# Side-chain substitutions in a minibinder against a sigma-70 factor

The target, from a Bacteroidales RNA polymerase sigma-70 factor: MEDKADFDFLFKEYYPQLYYYAFHLINNMEASKDIVSDAFEFIWANYAKIDKATAKSYLYVYVRNKSIDFLRHQNTHEQYVQIYSELTKSYVETEYQEQDERMIHISKAMEKLTPHTRHILEECYIQRKKYQEVAEELNISVSAVRKHIVKALQVIREECAKKS

The starting minibinder, 89 residues long: MKEEIRALEDGLPEARKMIEVLKHSDEDEPFNAFLDLLPENMMLLIMVSQVKDPEARAKVDSLAKQFMEAGNEFLALDEKADARRKARQ

Predicted starting complex, target first:
């Protein structure tokens, strides 16, 4: 992976799935966001060394390993044992197949959003800007920001509910 | 996926409690707090959207409908709260 455009594409395509994957493992919103952000920062810091064809698998392995480390530090023995047992099954194969379908629907949903709505969603949930900050930057009300977000999420849900 | 469906089931009463608070609030903070909850539940709905077991599918569809209804109620409440804020100025 050799430039910013390749990184931005990877980030937009896989951030939601990686967040869900971490959250499924550790059931902690803040830690999941941090782990996924660290994974993408690691990719950015090492982009010349990472093969584009394997970047997706690298991100999943990174997030998985950091999620397991988080559980060890939480000393949640029963949860750790259950998650480790499930992870030694063929989740990777099922994960890739299901991810491809969901990513297709998410990408299609993003295409249905206006550029303005998509920008607001990205600033709030990818760039982690506060709703008030985005509202001020765009010269709109916080209520308008909230409206764009709810409608965007509803479009994404409706698109992802379709059968492939 | 049983864990994701369970998380959605547990999240729905919380979302409904927040909606009740929003009915009596003009402040931005409660509305922002609802939105902090919503993306996580939408991501869970996306992850379980392709479940094939008929019983699980019916439960997911019911939960999705209820979360969508909560989102629509939120929008209506936010619009009314915004109008009340503007009328005070």
């Amino acid at each position: 992976m050799e430039d910013k455009a390749d990184f931005d594409f990877l980030f937009k395509e896989y951030y939601p799935q990686l967040y869900y994957y971490a959250f499924h493992l550790i059931n902690n919103m803040e830690a999941s966001k941090d782990i996924v952000s660290d994974a993408f920062e690691f990719i950015w810091a090492n982009y010349a060394k990472i093969d584009k064809a394997t970047a997706k698998s690298y991100l999943y392995v990174y997030v998985r390993n950091k999620s397991i480390d988080f559980l060890r530090h939480q000393n949640t023995h029963e949860q750790y044992v259950q998650i480790y047992s499930e992870l030694t099954k063929s989740y990777v194969e099922t994960e890739y197949q299901e991810q491809d379908e969901r990513m297709i629907h998410i990408s299609k949903a993003m295409e249905k959003l206006t550029p303005h709505t998509r920008h607001i969603l990205e600033e709030c949930y990818i760039q982690r800007k506060k709703y008030q900050e985005v509202a001020e930057e765009l010269n709109i009300s916080v209520s308008a920001v909230r409206k764009h977000i709810v409608k965007a999420l509803q479009v994404i849900r409706e698109e992802c509910a379709k059968k492939s | 996926m049983k864990e994701e469906i369970r998380a959605l089931e547990d999240g729905l009463p919380e979302a409904r409690k927040m909606i009740e608070v929003l009915k009596h609030s003009d402040e931005d903070e409660p509305f922002n707090a609802f939105l902090d909850l919503l993306p996580e539940n939408m991501m869970l709905l996306i992850m379980v959207s392709q479940v094939k077991d008929p019983e699980a599918r019916a439960k997911v569809d019911s939960l999705a409908k209820q979360f969508m209804e909560a989102g629509n109620e939120f929008l209506a409440l936010d619009e009314k709260a915004d109008a009340r804020r503007k009328a005070r100025q």

The site is mostly helical. The target offers a hydrophobic strip of Tyr125, Tyr131, Ile149, Val150 and Leu153, bordered by the basic Arg146, Lys147 and Arg157 and the polar Ser143 and Gln154. The binder meets it mainly with helices 2 and 3.

All structures and outcomes here are computed predictions, untested by experiment. Each variant is made from, and compared with, the best design so far, called the parent.

## 1. Leu35→Tyr

Binder Leu35, in helix 2, rests against target Tyr131, Arg146 and Ile149. Following Leu35→Tyr, how does predicted binding compare with the parent's?

It is far worse, and no reliable pose emerges. The space that holds leucine probably cannot take a larger ring with a polar tip.

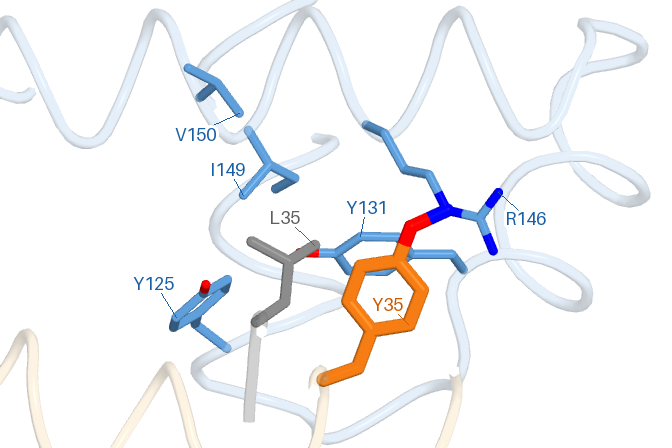
Leu35→Tyr, with the old side chain gray, the new one orange, and target Tyr125, Tyr131, Arg146, Ile149 and Val150 blue. These views use one predicted model apiece and draw its polar contacts as dashes; the description keeps to bonds found in a majority of the models.

## 2. Glu40→Asp

Binder Glu40, in helix 2, touches target Tyr19 and Met29. Glu40→Asp: keep or toss?

Either, as predicted binding is about the same, and the parent stays. The pose shifts and Asp40 has no lasting target contact, suggesting that the old contacts are dispensable, at least with the charge preserved.

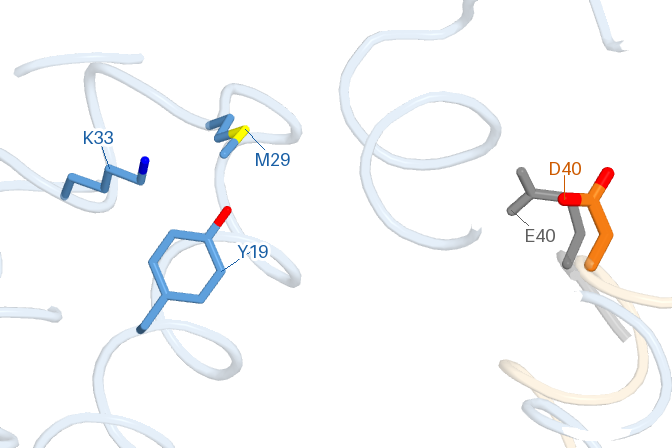
Glu40→Asp with target Tyr19, Met29 and Lys33.

## 3. Ala64→Gln

Binder Ala64, in helix 3, lies against target Arg157. Is Ala64→Gln bad news for predicted binding?

Yes, it is. The variant cannot be placed with confidence, so its contacts are unknown, but the longer glutamine may crowd the arginine.

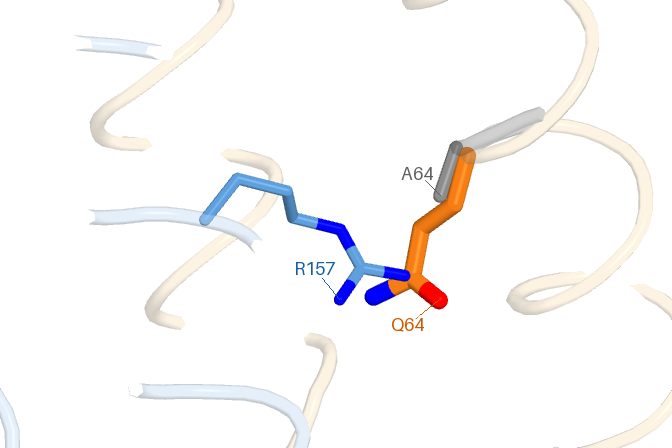
Ala64→Gln laid onto the parent's pose, with target Arg157.

## 4. Met47→Glu

Binder Met47, in helix 2, contacts target Tyr20 and Arg102. Assume Met47→Glu is introduced. Is binding predicted to drop?

No, it is predicted to rise, and this variant becomes the parent. Glu47 only grazes target Arg102. An acid may suit that arginine's surroundings, though so faint a contact does not fully explain the gain.

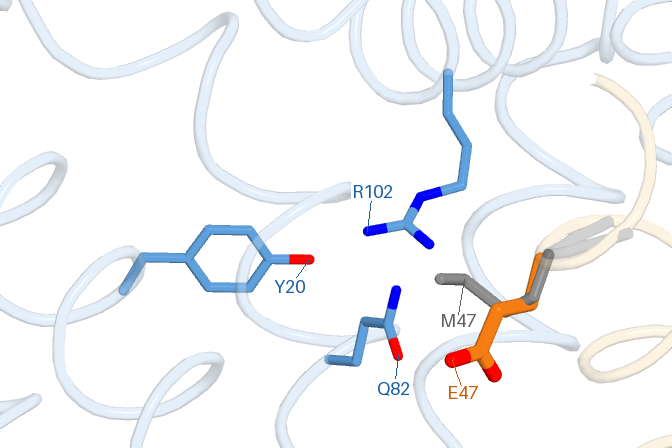
Met47→Glu with target Tyr20, Gln82 and Arg102.

## 5. Asp82→Tyr

Binder Asp82, late in helix 3, sits against target Ser143. Does Asp82→Tyr improve on the parent?

No, predicted binding declines sharply, leaving no dependable pose. One possible cause is the loss of negative charge near the target's basic stretch around Arg146.

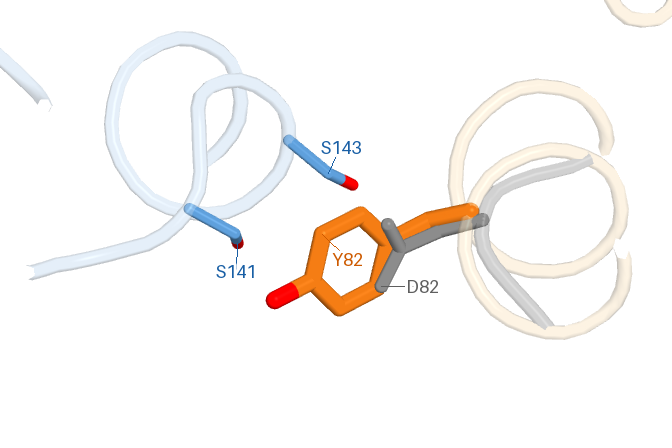
Asp82→Tyr laid onto the parent's pose, with target Ser141 and Ser143.

## 6. Glu40→Gln

In the current parent, binder Glu40 has no consistent partner on the target. Glu40→Gln: gain, loss or wash?

A large predicted loss, with the pose left uncertain. Glutamine has nearly the same shape but is neutral, so the charge may matter, although no direct contact accounts for this.

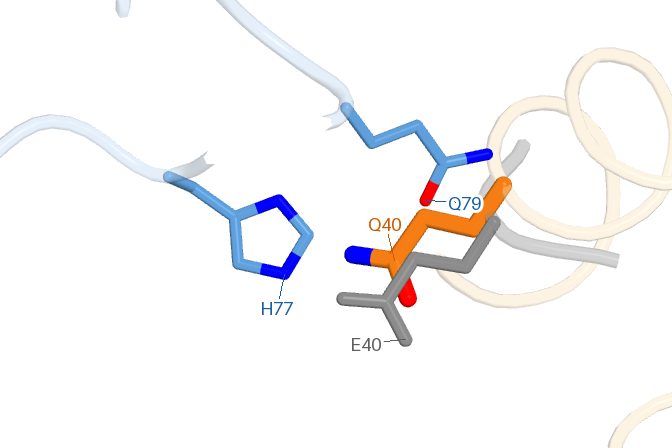
Glu40→Gln laid onto the parent's pose, with target His77 and Gln79.

## 7. Asp82→Leu

Asp82→Leu puts a hydrophobic binder side chain where the acid meets target Ser143. How does this variant compare with the parent?

It is predicted to bind far worse, and its placement is unreliable. Leucine is closer to aspartate in size than tyrosine is, which points toward lost charge or polarity more than bulk.

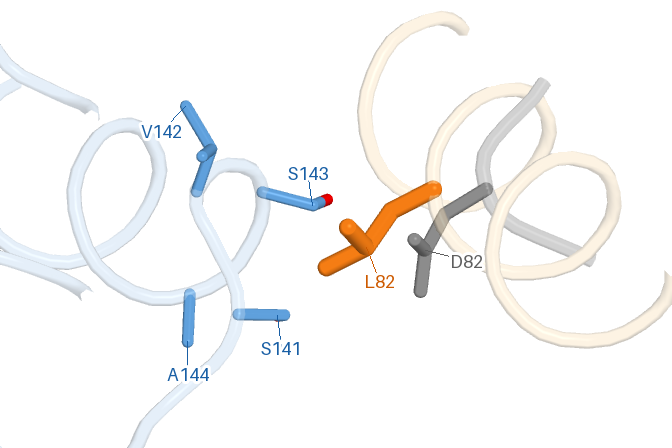
Asp82→Leu laid onto the parent's pose, with target Ser141, Val142, Ser143 and Ala144.

## 8. Glu40→Pro

Glu40→Pro places a proline next to binder Pro39, replacing an acid without a regular target contact. Keep or toss?

Toss: predicted binding worsens greatly, and no trustworthy pose is found. Like glutamine, proline removes the charge that aspartate preserves. Consecutive prolines may also distort helix 2.

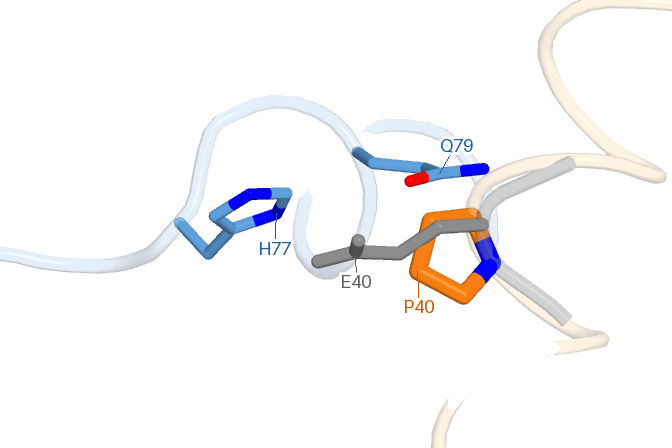
Glu40→Pro laid onto the parent's pose, with target His77 and Gln79.

## 9. Pro39→Met

Binder Pro39, in helix 2, leans on target Tyr125 and Leu153. Is Pro39→Met bad news for predicted binding?

No, it is very good news, and this variant becomes the parent. Met39 keeps both partners. Elsewhere, binder Asp61 gains a salt bridge to target Arg157, and binder Ala64 comes back against that arginine. Methionine probably molds better to the hydrophobic strip, and it supplies the backbone NH that proline lacks, which may steady the helix.

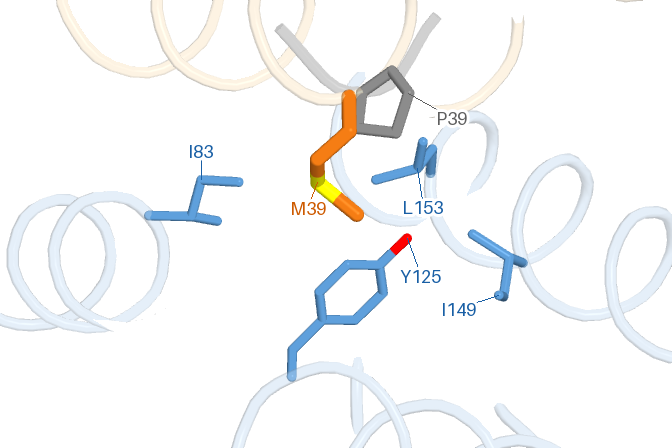
Pro39→Met with target Ile83, Tyr125, Ile149 and Leu153.

## 10. Gly71→Asn

Binder Gly71, in helix 3, just brushes target Val150. Does Gly71→Asn improve on the parent?

No, predicted binding declines. Asn71 presses on Val150 and binder Leu45 reaches target Arg157, but the binder loses Asp61's salt bridge to Arg157 and Asn72's hydrogen bond to target Gln154. The added side chain may nudge helix 3 away from these partners.

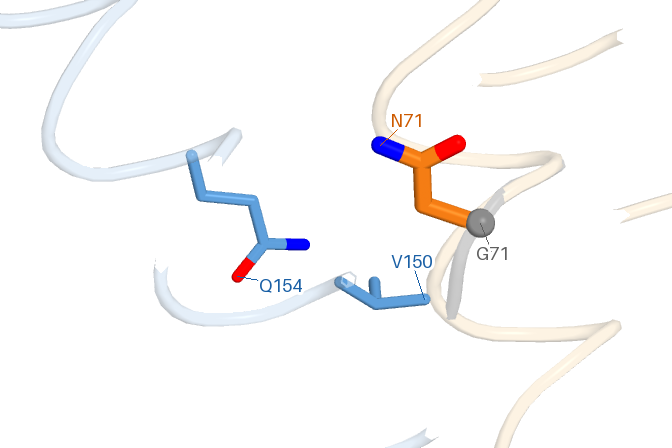
Gly71→Asn with target Val150 and Gln154, the parent laid onto the new pose.

## 11. Asp82→Ser

Asp82→Ser trades the binder's acid beside target Ser143 for a small polar residue. Gain, loss or wash?

A large predicted loss. The binder adopts a different pose, in which Ser82 scarcely reaches target Glu78. Aromatic, aliphatic and small polar replacements all fare badly, so the carboxylate itself is probably what counts.

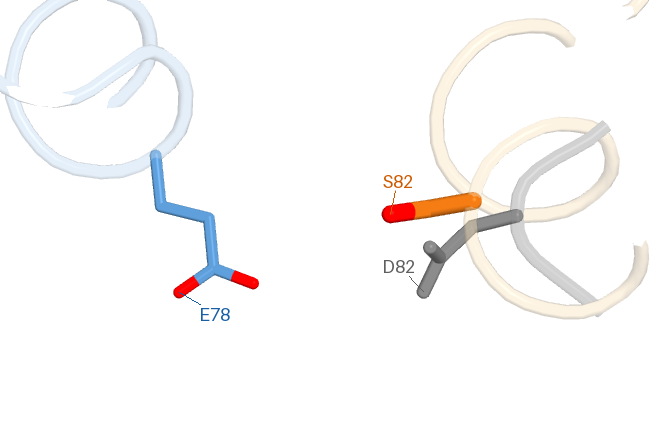
Asp82→Ser with target Glu78, the parent laid onto the new pose.

## 12. Asp61→His

Binder Asp61, in helix 3, forms a salt bridge with target Arg157. Assume Asp61→His is introduced. Is binding predicted to drop?

Yes, steeply, and the pose becomes uncertain. Histidine is bulkier and carries no negative charge, so the missing salt bridge is a likely cause.

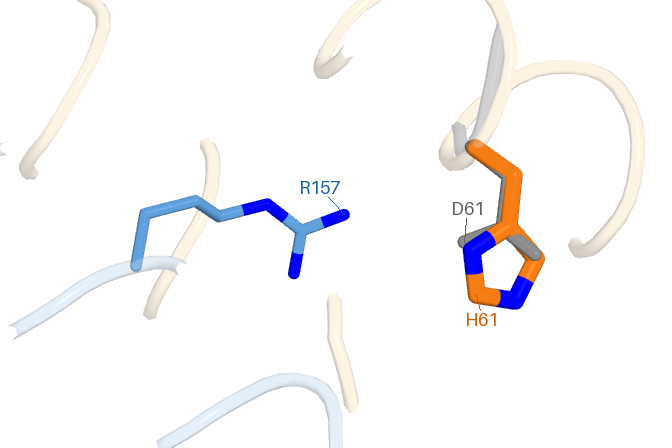
Asp61→His laid onto the parent's pose, with target Arg157.

## 13. Phe31→Glu

Binder Phe31, in helix 2, lies against target Arg146. Following Phe31→Glu, how does the variant compare with the parent?

It is predicted to bind far worse. Yet Glu31 keeps the contact and adds a salt bridge to Arg146, while binder Leu38 picks up target Leu153, so the contacts do not explain the decline. Perhaps the ring's broad surface is worth more than another acid where binder Asp28 and Asp78 already serve that arginine.

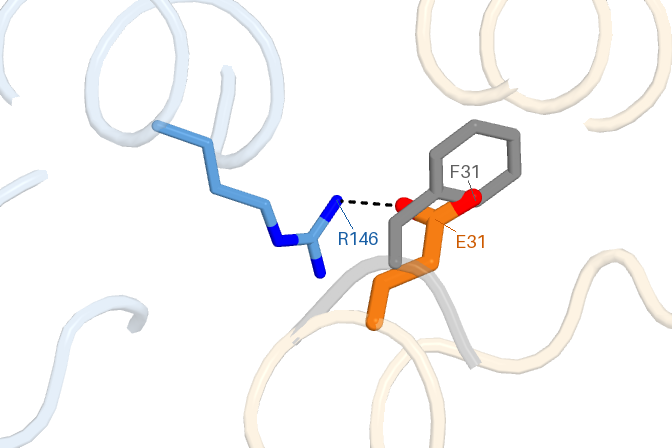
Phe31→Glu with target Arg146.

## 14. Leu75→Val

Binder Leu75, in helix 3, nestles among target Lys147, Val150 and Lys151. Leu75→Val: keep or toss?

Either, since predicted binding holds level, and the parent stays. Val75 retains Lys147 and Val150 but loses Lys151. Binder Glu79 gains a salt bridge to Lys147 and binder Leu38 meets target Leu153, which may offset the shorter reach.

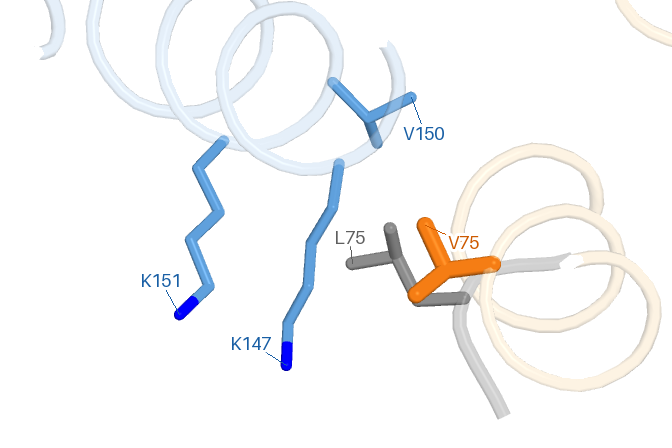
Leu75→Val with target Lys147, Val150 and Lys151.

## 15. Asp78→Thr

Binder Asp78, in helix 3, touches and hydrogen-bonds to target Ser143 and forms a salt bridge with target Arg146. Is Asp78→Thr bad news for predicted binding?

Yes, very bad news. Thr78 still touches both residues and hydrogen-bonds to Arg146, and binder Leu38 gains target Leu153. These contacts apparently cannot replace the salt bridge and the bond to Ser143.

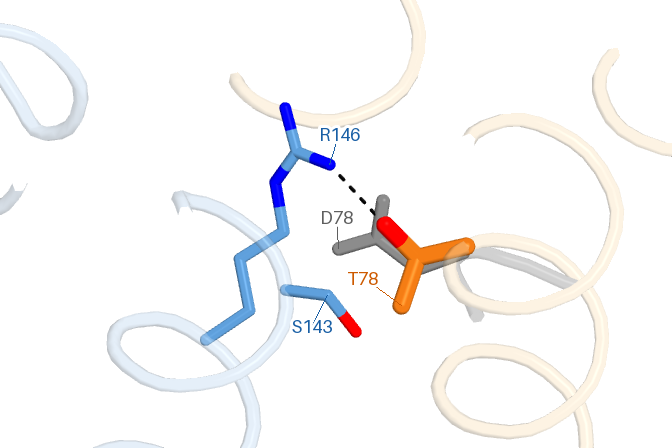
Asp78→Thr with target Ser143 and Arg146, the parent laid onto the new pose.

## 16. Leu38→Tyr

Binder Leu38, in helix 2, rests on target Val150. Assume Leu38→Tyr is introduced. Is binding predicted to drop?

No, it is predicted to rise, and this variant becomes the parent. Tyr38 stays on Val150 and hydrogen-bonds to target Gln154. Binder Met39 extends to target Tyr131 and Ile149, and binder Met42 to Gln154, while binder Ala64 leaves target Arg157. Tyrosine seems to suit the strip's edge, where a hydrophobic surface adjoins a polar partner.

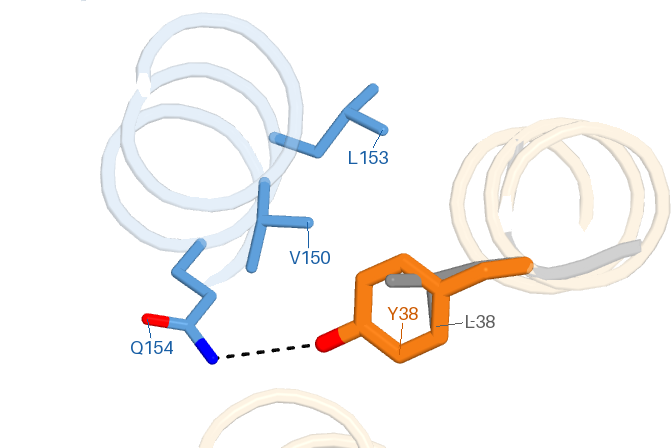
Leu38→Tyr with target Val150, Leu153 and Gln154, the previous parent laid onto the new pose.

## 17. Asp28→His

Binder Asp28, early in helix 2, makes a salt bridge with target Arg146. Does Asp28→His improve on the parent?

No, predicted binding is on a par, and the parent stays. His28 hydrogen-bonds to Arg146 and touches target Val142, while binder Met43 gains target Leu153. Together these may compensate for the salt bridge.

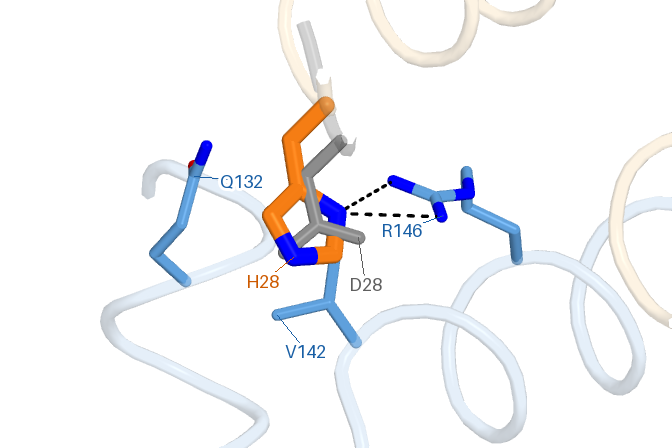
Asp28→His with target Gln132, Val142 and Arg146.

## 18. Leu75→Asp

Leu75→Asp puts an acid where the binder's leucine meets target Lys147, Val150 and Lys151. Gain, loss or wash?

A predicted loss. Asp75 keeps only Val150 and pairs with neither lysine. Binder Arg85 gains a hydrogen bond to target Ser143, but binder Met39 loses target Tyr131 and Ile149. Since valine is tolerated, this position probably needs a nonpolar surface against Val150 and the lysines' carbon chains.

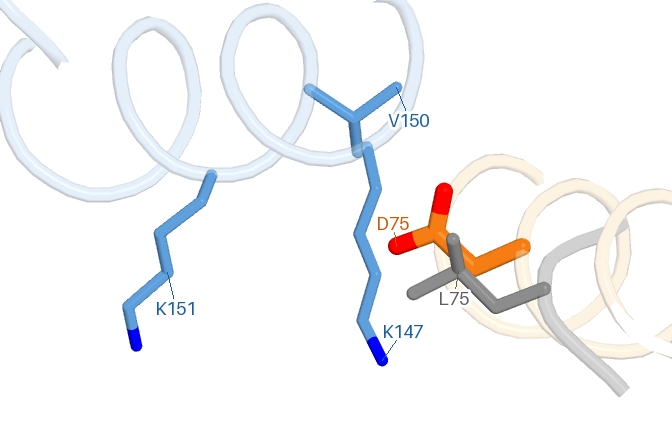
Leu75→Asp with target Lys147, Val150 and Lys151.

## The best design and what the target wants

The best design carries Met47→Glu, Pro39→Met and Leu38→Tyr. It has a confidently modelled interface and is predicted to bind far better than the start.

Its sequence: MKEEIRALEDGLPEARKMIEVLKHSDEDEPFNAFLDLYMENMMLLIEVSQVKDPEARAKVDSLAKQFMEAGNEFLALDEKADARRKARQ

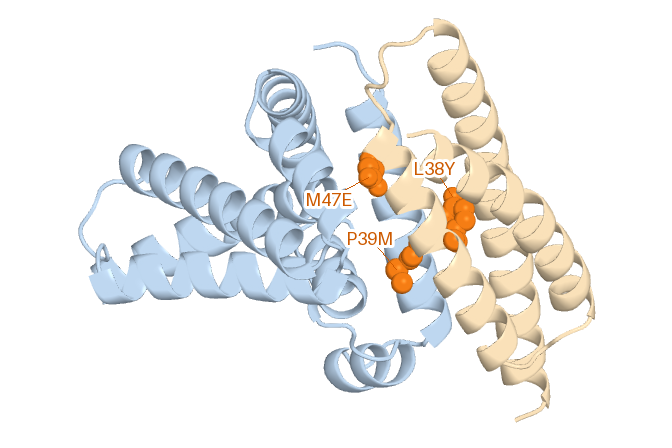
The final complex, with the target pale blue, the binder pale orange, and side chains that differ from the start as orange spheres.

The predictions favor a hydrophobic center on the binder. In helix 2, Leu35, Met39, Met42 and Ile46 cover the target from Tyr131 and Ile149 through Leu153 to Cys160, while Tyr38 spans target Val150 and Gln154. Binder Phe31 and Phe74 lie against target Arg146, and position 75 accepts leucine or valine.

Around that center, they favor acids: binder Asp78 and Asp82 near target Ser143 and Arg146, Asp61 opposite target Arg157, and Glu47 near target His24 and Arg102. An acid also appears preferable at binder position 40, despite having no stable partner, whereas position 28 tolerates histidine.

On the binder, the predictions argue against tyrosine at 35, proline at 39 or 40, larger amide side chains at Ala64 and Gly71, and removing the charge at 61, 78 or 82. They also disfavor trading Phe31 or Leu75 for an acid: a nearby arginine or lysine on the target may be better served by a nonpolar surface than by an opposite charge.